Engineer: What surface of the target does this antibody cover?

Analyst: A charged helix and the loops and strands around it, on a GIY-YIG domain-containing protein from Thermotogota. All structures and shifts in binding here are computed, with no measurement to confirm them.

Engineer: The target sequence, possibly a single domain, is: MDKGSYVLLIKVDKRLEVKTMARSFEIFPGYYCYIGSAMGTLSGRIGRHLKGAKKRFWHIDFLLTEARIVLAILVPSSIKTEERISRLFAKFGEAVEHFGASDCDTSSNLYQIKKENFFKALESVFEHMGVFK

The starting antibody Fv is: VH: DVQLQESGPSLVKPSQTLSLTCSVTGDSVTDGRGSWIRKFPGNRLEYMGYVYQDGFPYYNPSLKSRISITRDTSKNQYYLDLNSVTTEDTATYYCANKGGAYWGQGTLVTVSA VL: DIVLTQSPATLSVTPGNSVSLSCRASQSVGKLLHWYQQKSHESPRLLIKFASTLLSGIPSRFSGSGSGTDFTLSINSVETEDFGMYFCQQDFDDVFTFGGGTKLEIK

Numbering runs sequentially along each chain, not by an antibody scheme. What happens with heavy-chain Tyr52→Thr?

Analyst: This mutant is predicted to bind far worse than the start. Tyr52, in CDR-H2, lies against Glu83, Arg84 and Arg87 on the target's helix and hydrogen-bonds to Arg87. With threonine, the model finds no reliable placement for the antibody. The short side chain probably cannot cover the surface that the ring does, and tyrosine stays.

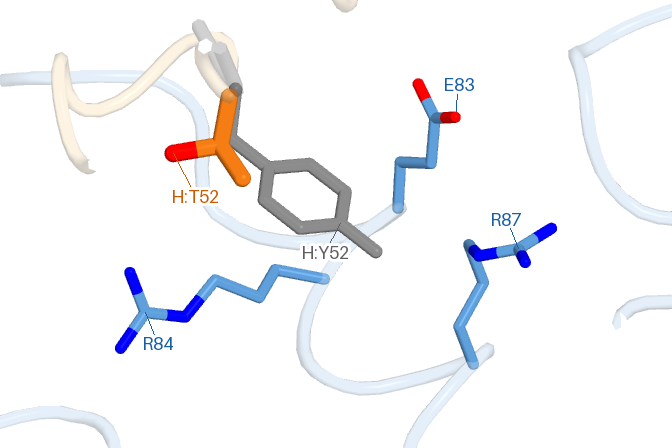
Heavy-chain Tyr52→Thr laid onto the earlier design's pose, with the old side chain gray, the new one orange, and target Glu83, Arg84 and Arg87 blue. Each close-up shows one of several predicted models, with close polar atoms joined by dashes; the description keeps to bonds found in a majority of the models.

Engineer: What about light-chain Gly30→Lys?

Analyst: It is expected to be a much stronger binder. Glycine at this CDR-L1 position makes no lasting contact with the target. Lysine reaches the backbone of target Ala90 and Gly93, forming hydrogen bonds, and makes a salt bridge with Glu94. Its long, positive side chain seems well suited to the carbonyl oxygens near the end of the helix. This becomes the best design so far.

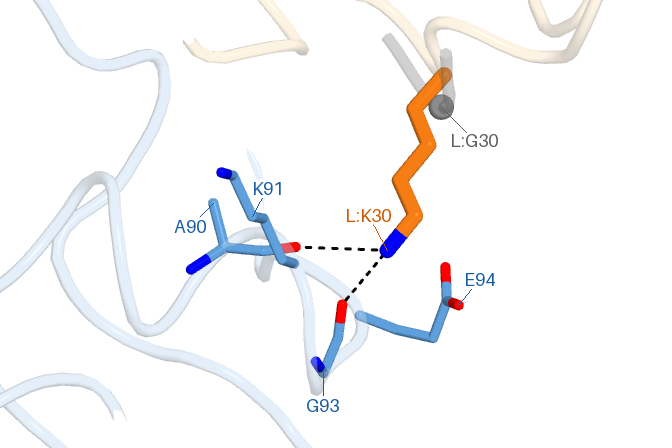
Light-chain Gly30→Lys with target Ala90, Lys91, Gly93 and Glu94.

Engineer: And light-chain Leu32→Tyr on top of that?

Analyst: That mutant is predicted to bind better. Leucine, also in CDR-L1, only grazes target Ser107. Tyrosine rests against Arg87, Ala90, Thr106 and Ser107 and hydrogen-bonds to the Ser107 backbone. Nearby, light-chain Phe92 settles against target Ala90 and Lys91, although target Arg87 loses its hydrogen bond with heavy-chain Tyr52 and its packing with light-chain Asp91. Bridging the helix and the neighbouring loop apparently outweighs those losses. Tyr32 joins Lys30 in the best design so far.

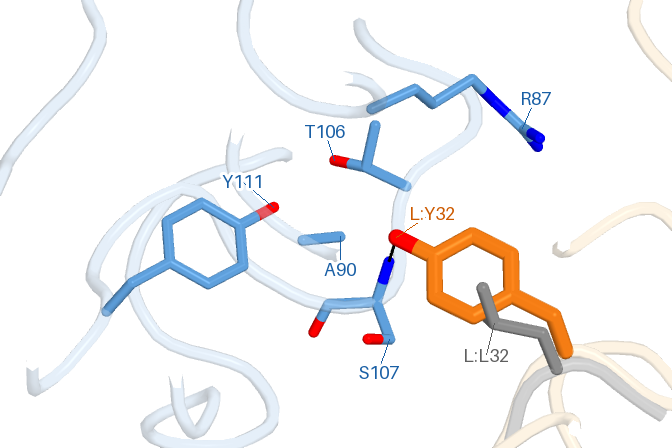
Light-chain Leu32→Tyr with target Arg87, Ala90, Thr106, Ser107 and Tyr111.

Engineer: How does heavy-chain Asp54→Ile fare?

Analyst: By the model, it is far less likely to bind. Asp54, in CDR-H2, sits against target Ile79 and Thr81 and forms a salt bridge with Arg84. Isoleucine keeps that packing and adds target Met129, but cannot pair with a charge. Heavy-chain Phe56 also loses contact with Arg84, while heavy-chain Tyr58 shifts from target His128 to that arginine. The extra hydrophobic contact seems a poor trade for the salt bridge, so aspartate stays.

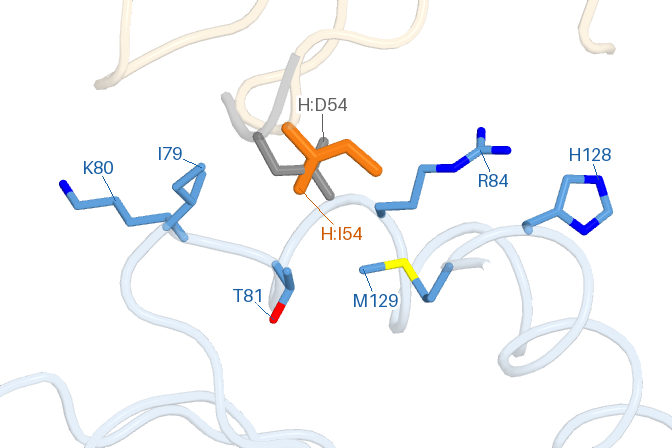
Heavy-chain Asp54→Ile with target Ile79, Thr81, Arg84 and Met129.

Engineer: What does heavy-chain Phe56→Asp do?

Analyst: It gives what is expected to be a much weaker binder. The CDR-H2 phenylalanine lies against target Arg84. Aspartate still touches that arginine and even makes a salt bridge with it. However, heavy-chain Tyr52 comes away from target Glu83 and Arg87, and heavy-chain Gln53 trades its hydrogen bond with Glu83 for one with the target's Lys80 backbone. The ring may help seat the whole loop in a way that a charge pair cannot. The replacement is dropped.

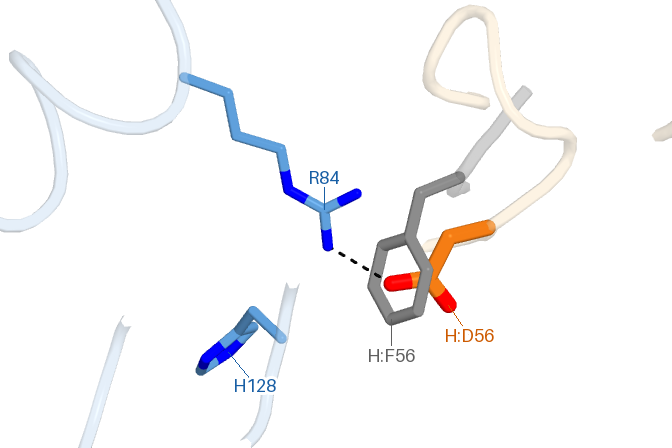
Heavy-chain Phe56→Asp with target Arg84 and His128.

Engineer: How about heavy-chain Tyr52→Leu?

Analyst: Predicted binding is far worse than for the best design so far. Tyrosine spans target Glu83, Arg84 and Arg87, whereas the leucine mutant has no trustworthy pose from which to read contacts. Hydrophobic character alone appears insufficient here, and tyrosine is kept.

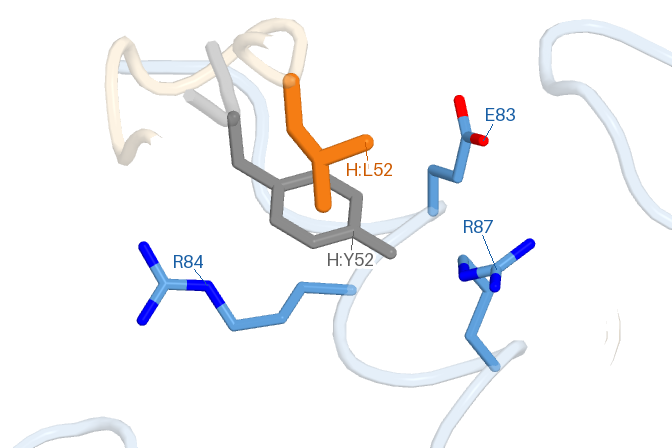
Heavy-chain Tyr52→Leu with target Glu83, Arg84 and Arg87.

Engineer: What comes of light-chain Phe92→Asp?

Analyst: The model makes this mutant much less likely to bind. Phe92, in CDR-L3, covers target Ala90 and Lys91. Aspartate holds no steady contact, despite the positive lysine nearby, and light-chain Tyr32 loses its packing against target Arg87. This patch probably favors a nonpolar surface over the alanine's methyl group and the lysine's carbon chain. Phenylalanine remains.

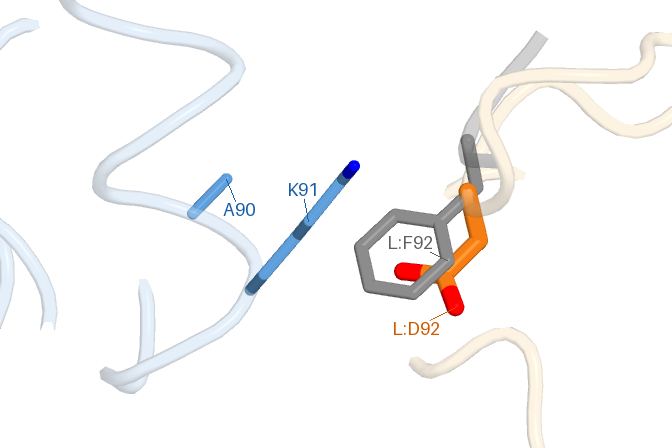
Light-chain Phe92→Asp with target Ala90 and Lys91.

Engineer: And heavy-chain Tyr52→Glu?

Analyst: A far weaker binder is expected, so it is not carried forward. An acid might look like a match for target Arg84 and Arg87, but the tyrosine also lies against Glu83, which could repel it. No dependable pose emerges to check that. The simpler inference is that glutamate, like threonine and leucine, lacks the broad aromatic face this spot favors.

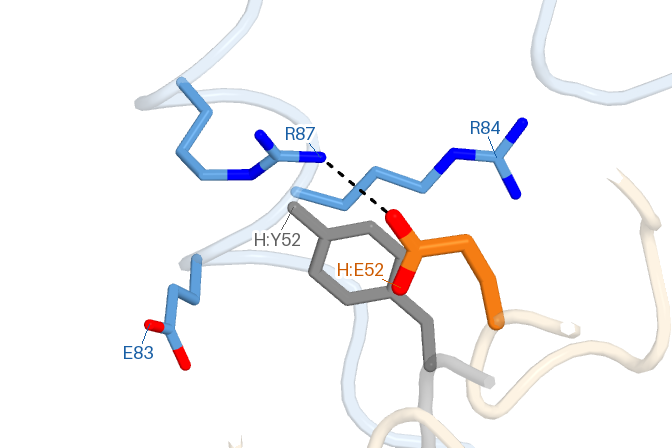
Heavy-chain Tyr52→Glu with target Glu83, Arg84 and Arg87.

Engineer: What is the result for heavy-chain Phe56→Gly?

Analyst: It is predicted to bind much worse. Where the ring rests on target Arg84, glycine hardly reaches it. Heavy-chain Tyr52 also loses target Glu83, and light-chain Phe92 loses target Ala90. As with aspartate, removing the ring seems to loosen contacts beyond its own. The best design so far is unchanged.

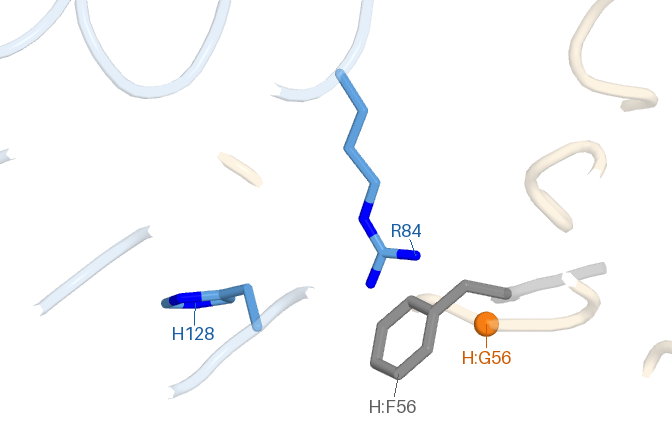
Heavy-chain Phe56→Gly with target Arg84 and His128.

Engineer: How does light-chain Asp94→Glu compare?

Analyst: It is about equally likely to bind, by the model. The CDR-L3 aspartate forms a salt bridge with target Lys91, while the longer glutamate instead hydrogen-bonds to target His128. One polar contact appears to offset the other, and with no clear gain, aspartate stays.

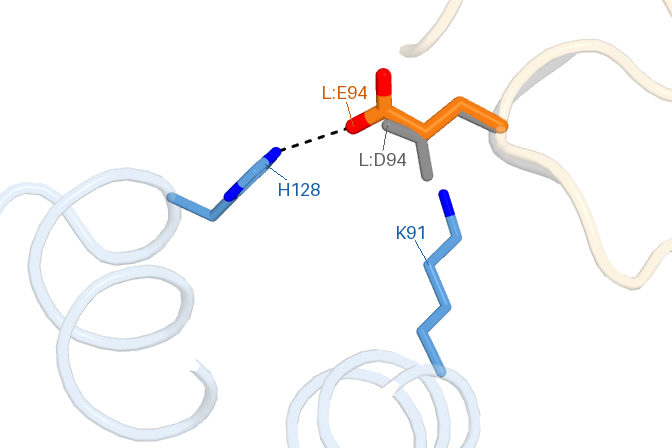
Light-chain Asp94→Glu with target Lys91 and His128.

Engineer: What about light-chain Phe92→Glu?

Analyst: This one is expected to be a much weaker binder. Glutamate gives up the ring's packing on target Ala90 and Lys91 and merely brushes Arg87. Light-chain Lys30 loses its hydrogen bonds to the target backbone, and heavy-chain Tyr58 leaves target His128. Neither acid substitutes for the ring, which again points to nonpolar coverage. Phe92 is retained.

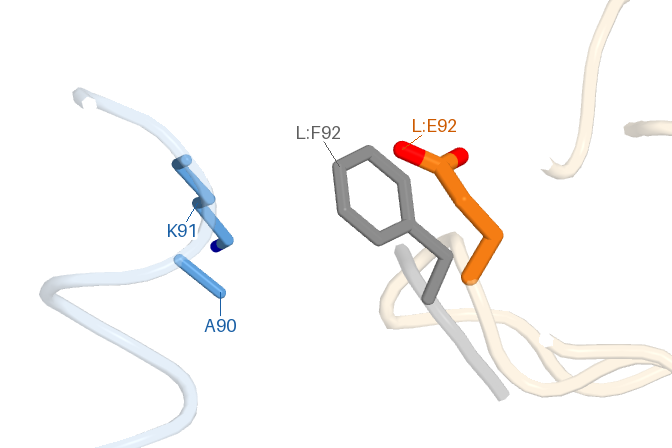
Light-chain Phe92→Glu with target Ala90 and Lys91.

Engineer: What happens with heavy-chain Arg33→Asn?

Analyst: Binding is predicted to be far worse. In the best design so far, this CDR-H1 arginine forms salt bridges with target Glu83 and Asp105, although it sits near the like-charged Arg87. The asparagine mutant cannot be placed with confidence. A short, neutral side chain presumably cannot link those acids, so arginine stays.

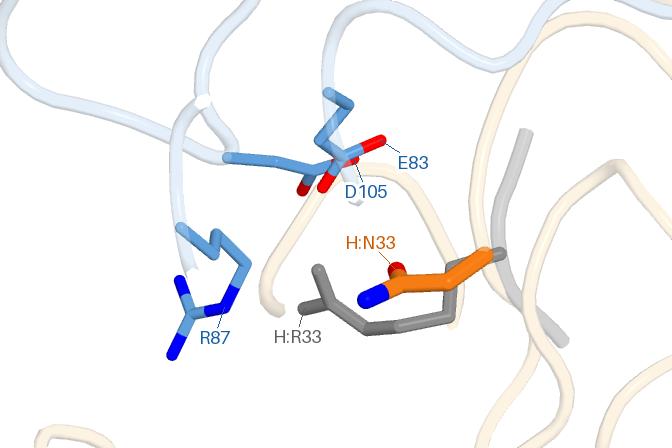
Heavy-chain Arg33→Asn with target Glu83, Arg87 and Asp105.

Engineer: And heavy-chain Phe56→Ser?

Analyst: By the model, it is far less likely to bind and is set aside. Serine only skims target Arg84 and His128, in place of the ring's packing on the arginine. Heavy-chain Tyr58 gains a hydrogen bond to Arg84, but heavy-chain Tyr52 parts from target Glu83 and Arg87. Aspartate, glycine and serine all cost Tyr52 its contact with Glu83, suggesting that Phe56 supports its neighbour.

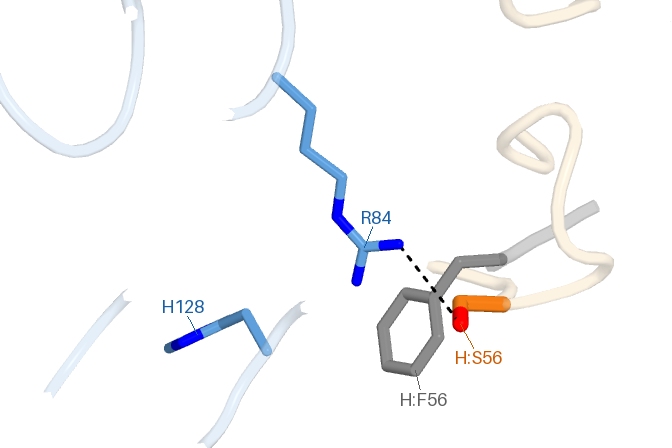
Heavy-chain Phe56→Ser with target Arg84 and His128.

Engineer: How does heavy-chain Arg33→Ser fare?

Analyst: The mutant is expected to be a far weaker binder and is not kept. Serine hydrogen-bonds to target Glu83 through its side chain and backbone, but the salt bridges to Glu83 and Asp105 are gone. Heavy-chain Gln53 rearranges its contacts, and light-chain Tyr32 slips off target Arg87. Together with asparagine, this suggests that small polar groups cannot make up for arginine's reach and charge.

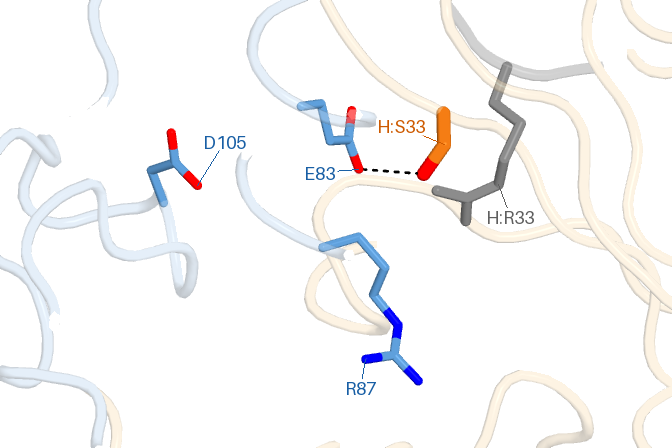
Heavy-chain Arg33→Ser with target Glu83, Arg87 and Asp105.

Engineer: Which design is best overall?

Analyst: The one carrying light-chain Gly30→Lys and Leu32→Tyr. It is predicted to bind far better than the start, with moderate confidence in the modelled interface. Lys30 keeps its hydrogen bonds to the target backbone there, though its salt bridge with target Glu94 no longer appears.

Its sequence is: VH: DVQLQESGPSLVKPSQTLSLTCSVTGDSVTDGRGSWIRKFPGNRLEYMGYVYQDGFPYYNPSLKSRISITRDTSKNQYYLDLNSVTTEDTATYYCANKGGAYWGQGTLVTVSA VL: DIVLTQSPATLSVTPGNSVSLSCRASQSVKKYLHWYQQKSHESPRLLIKFASTLLSGIPSRFSGSGSGTDFTLSINSVETEDFGMYFCQQDFDDVFTFGGGTKLEIK

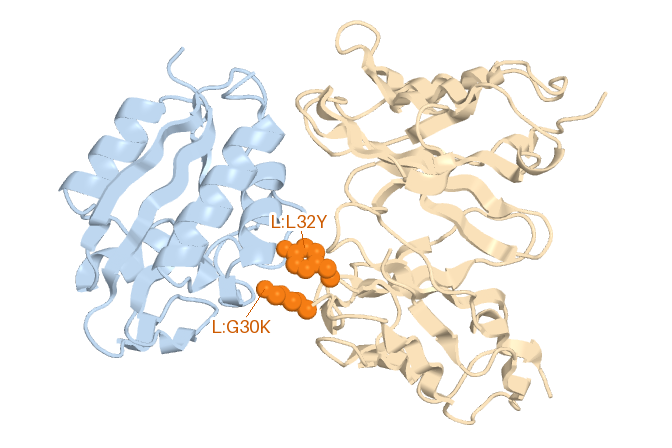
The whole final complex, with the target pale blue, the binder pale orange, and the side chains that differ from the start as orange spheres.

Engineer: So what does this target want from a binder?

Analyst: The predictions favor aromatic rings laid along its helix, flanked by well-placed charges. On the heavy chain, that means Tyr52 across target Glu83, Arg84 and Arg87, Phe56 against Arg84, an acid at position 54 pairing with Arg84, and a long, positive Arg33 linking target Glu83 and Asp105.

On the light chain, they favor Lys30 reaching the target backbone at Ala90 and Gly93, Tyr32 bridging the helix and the target's Ser107 loop, and Phe92 covering target Ala90 and Lys91. Light-chain position 94 accepts either acid.

They argue against exchanging these rings for small or acidic side chains, even beside a positive target residue, and against giving up the salt bridges of heavy-chain Arg33 and Asp54 for neutral contacts.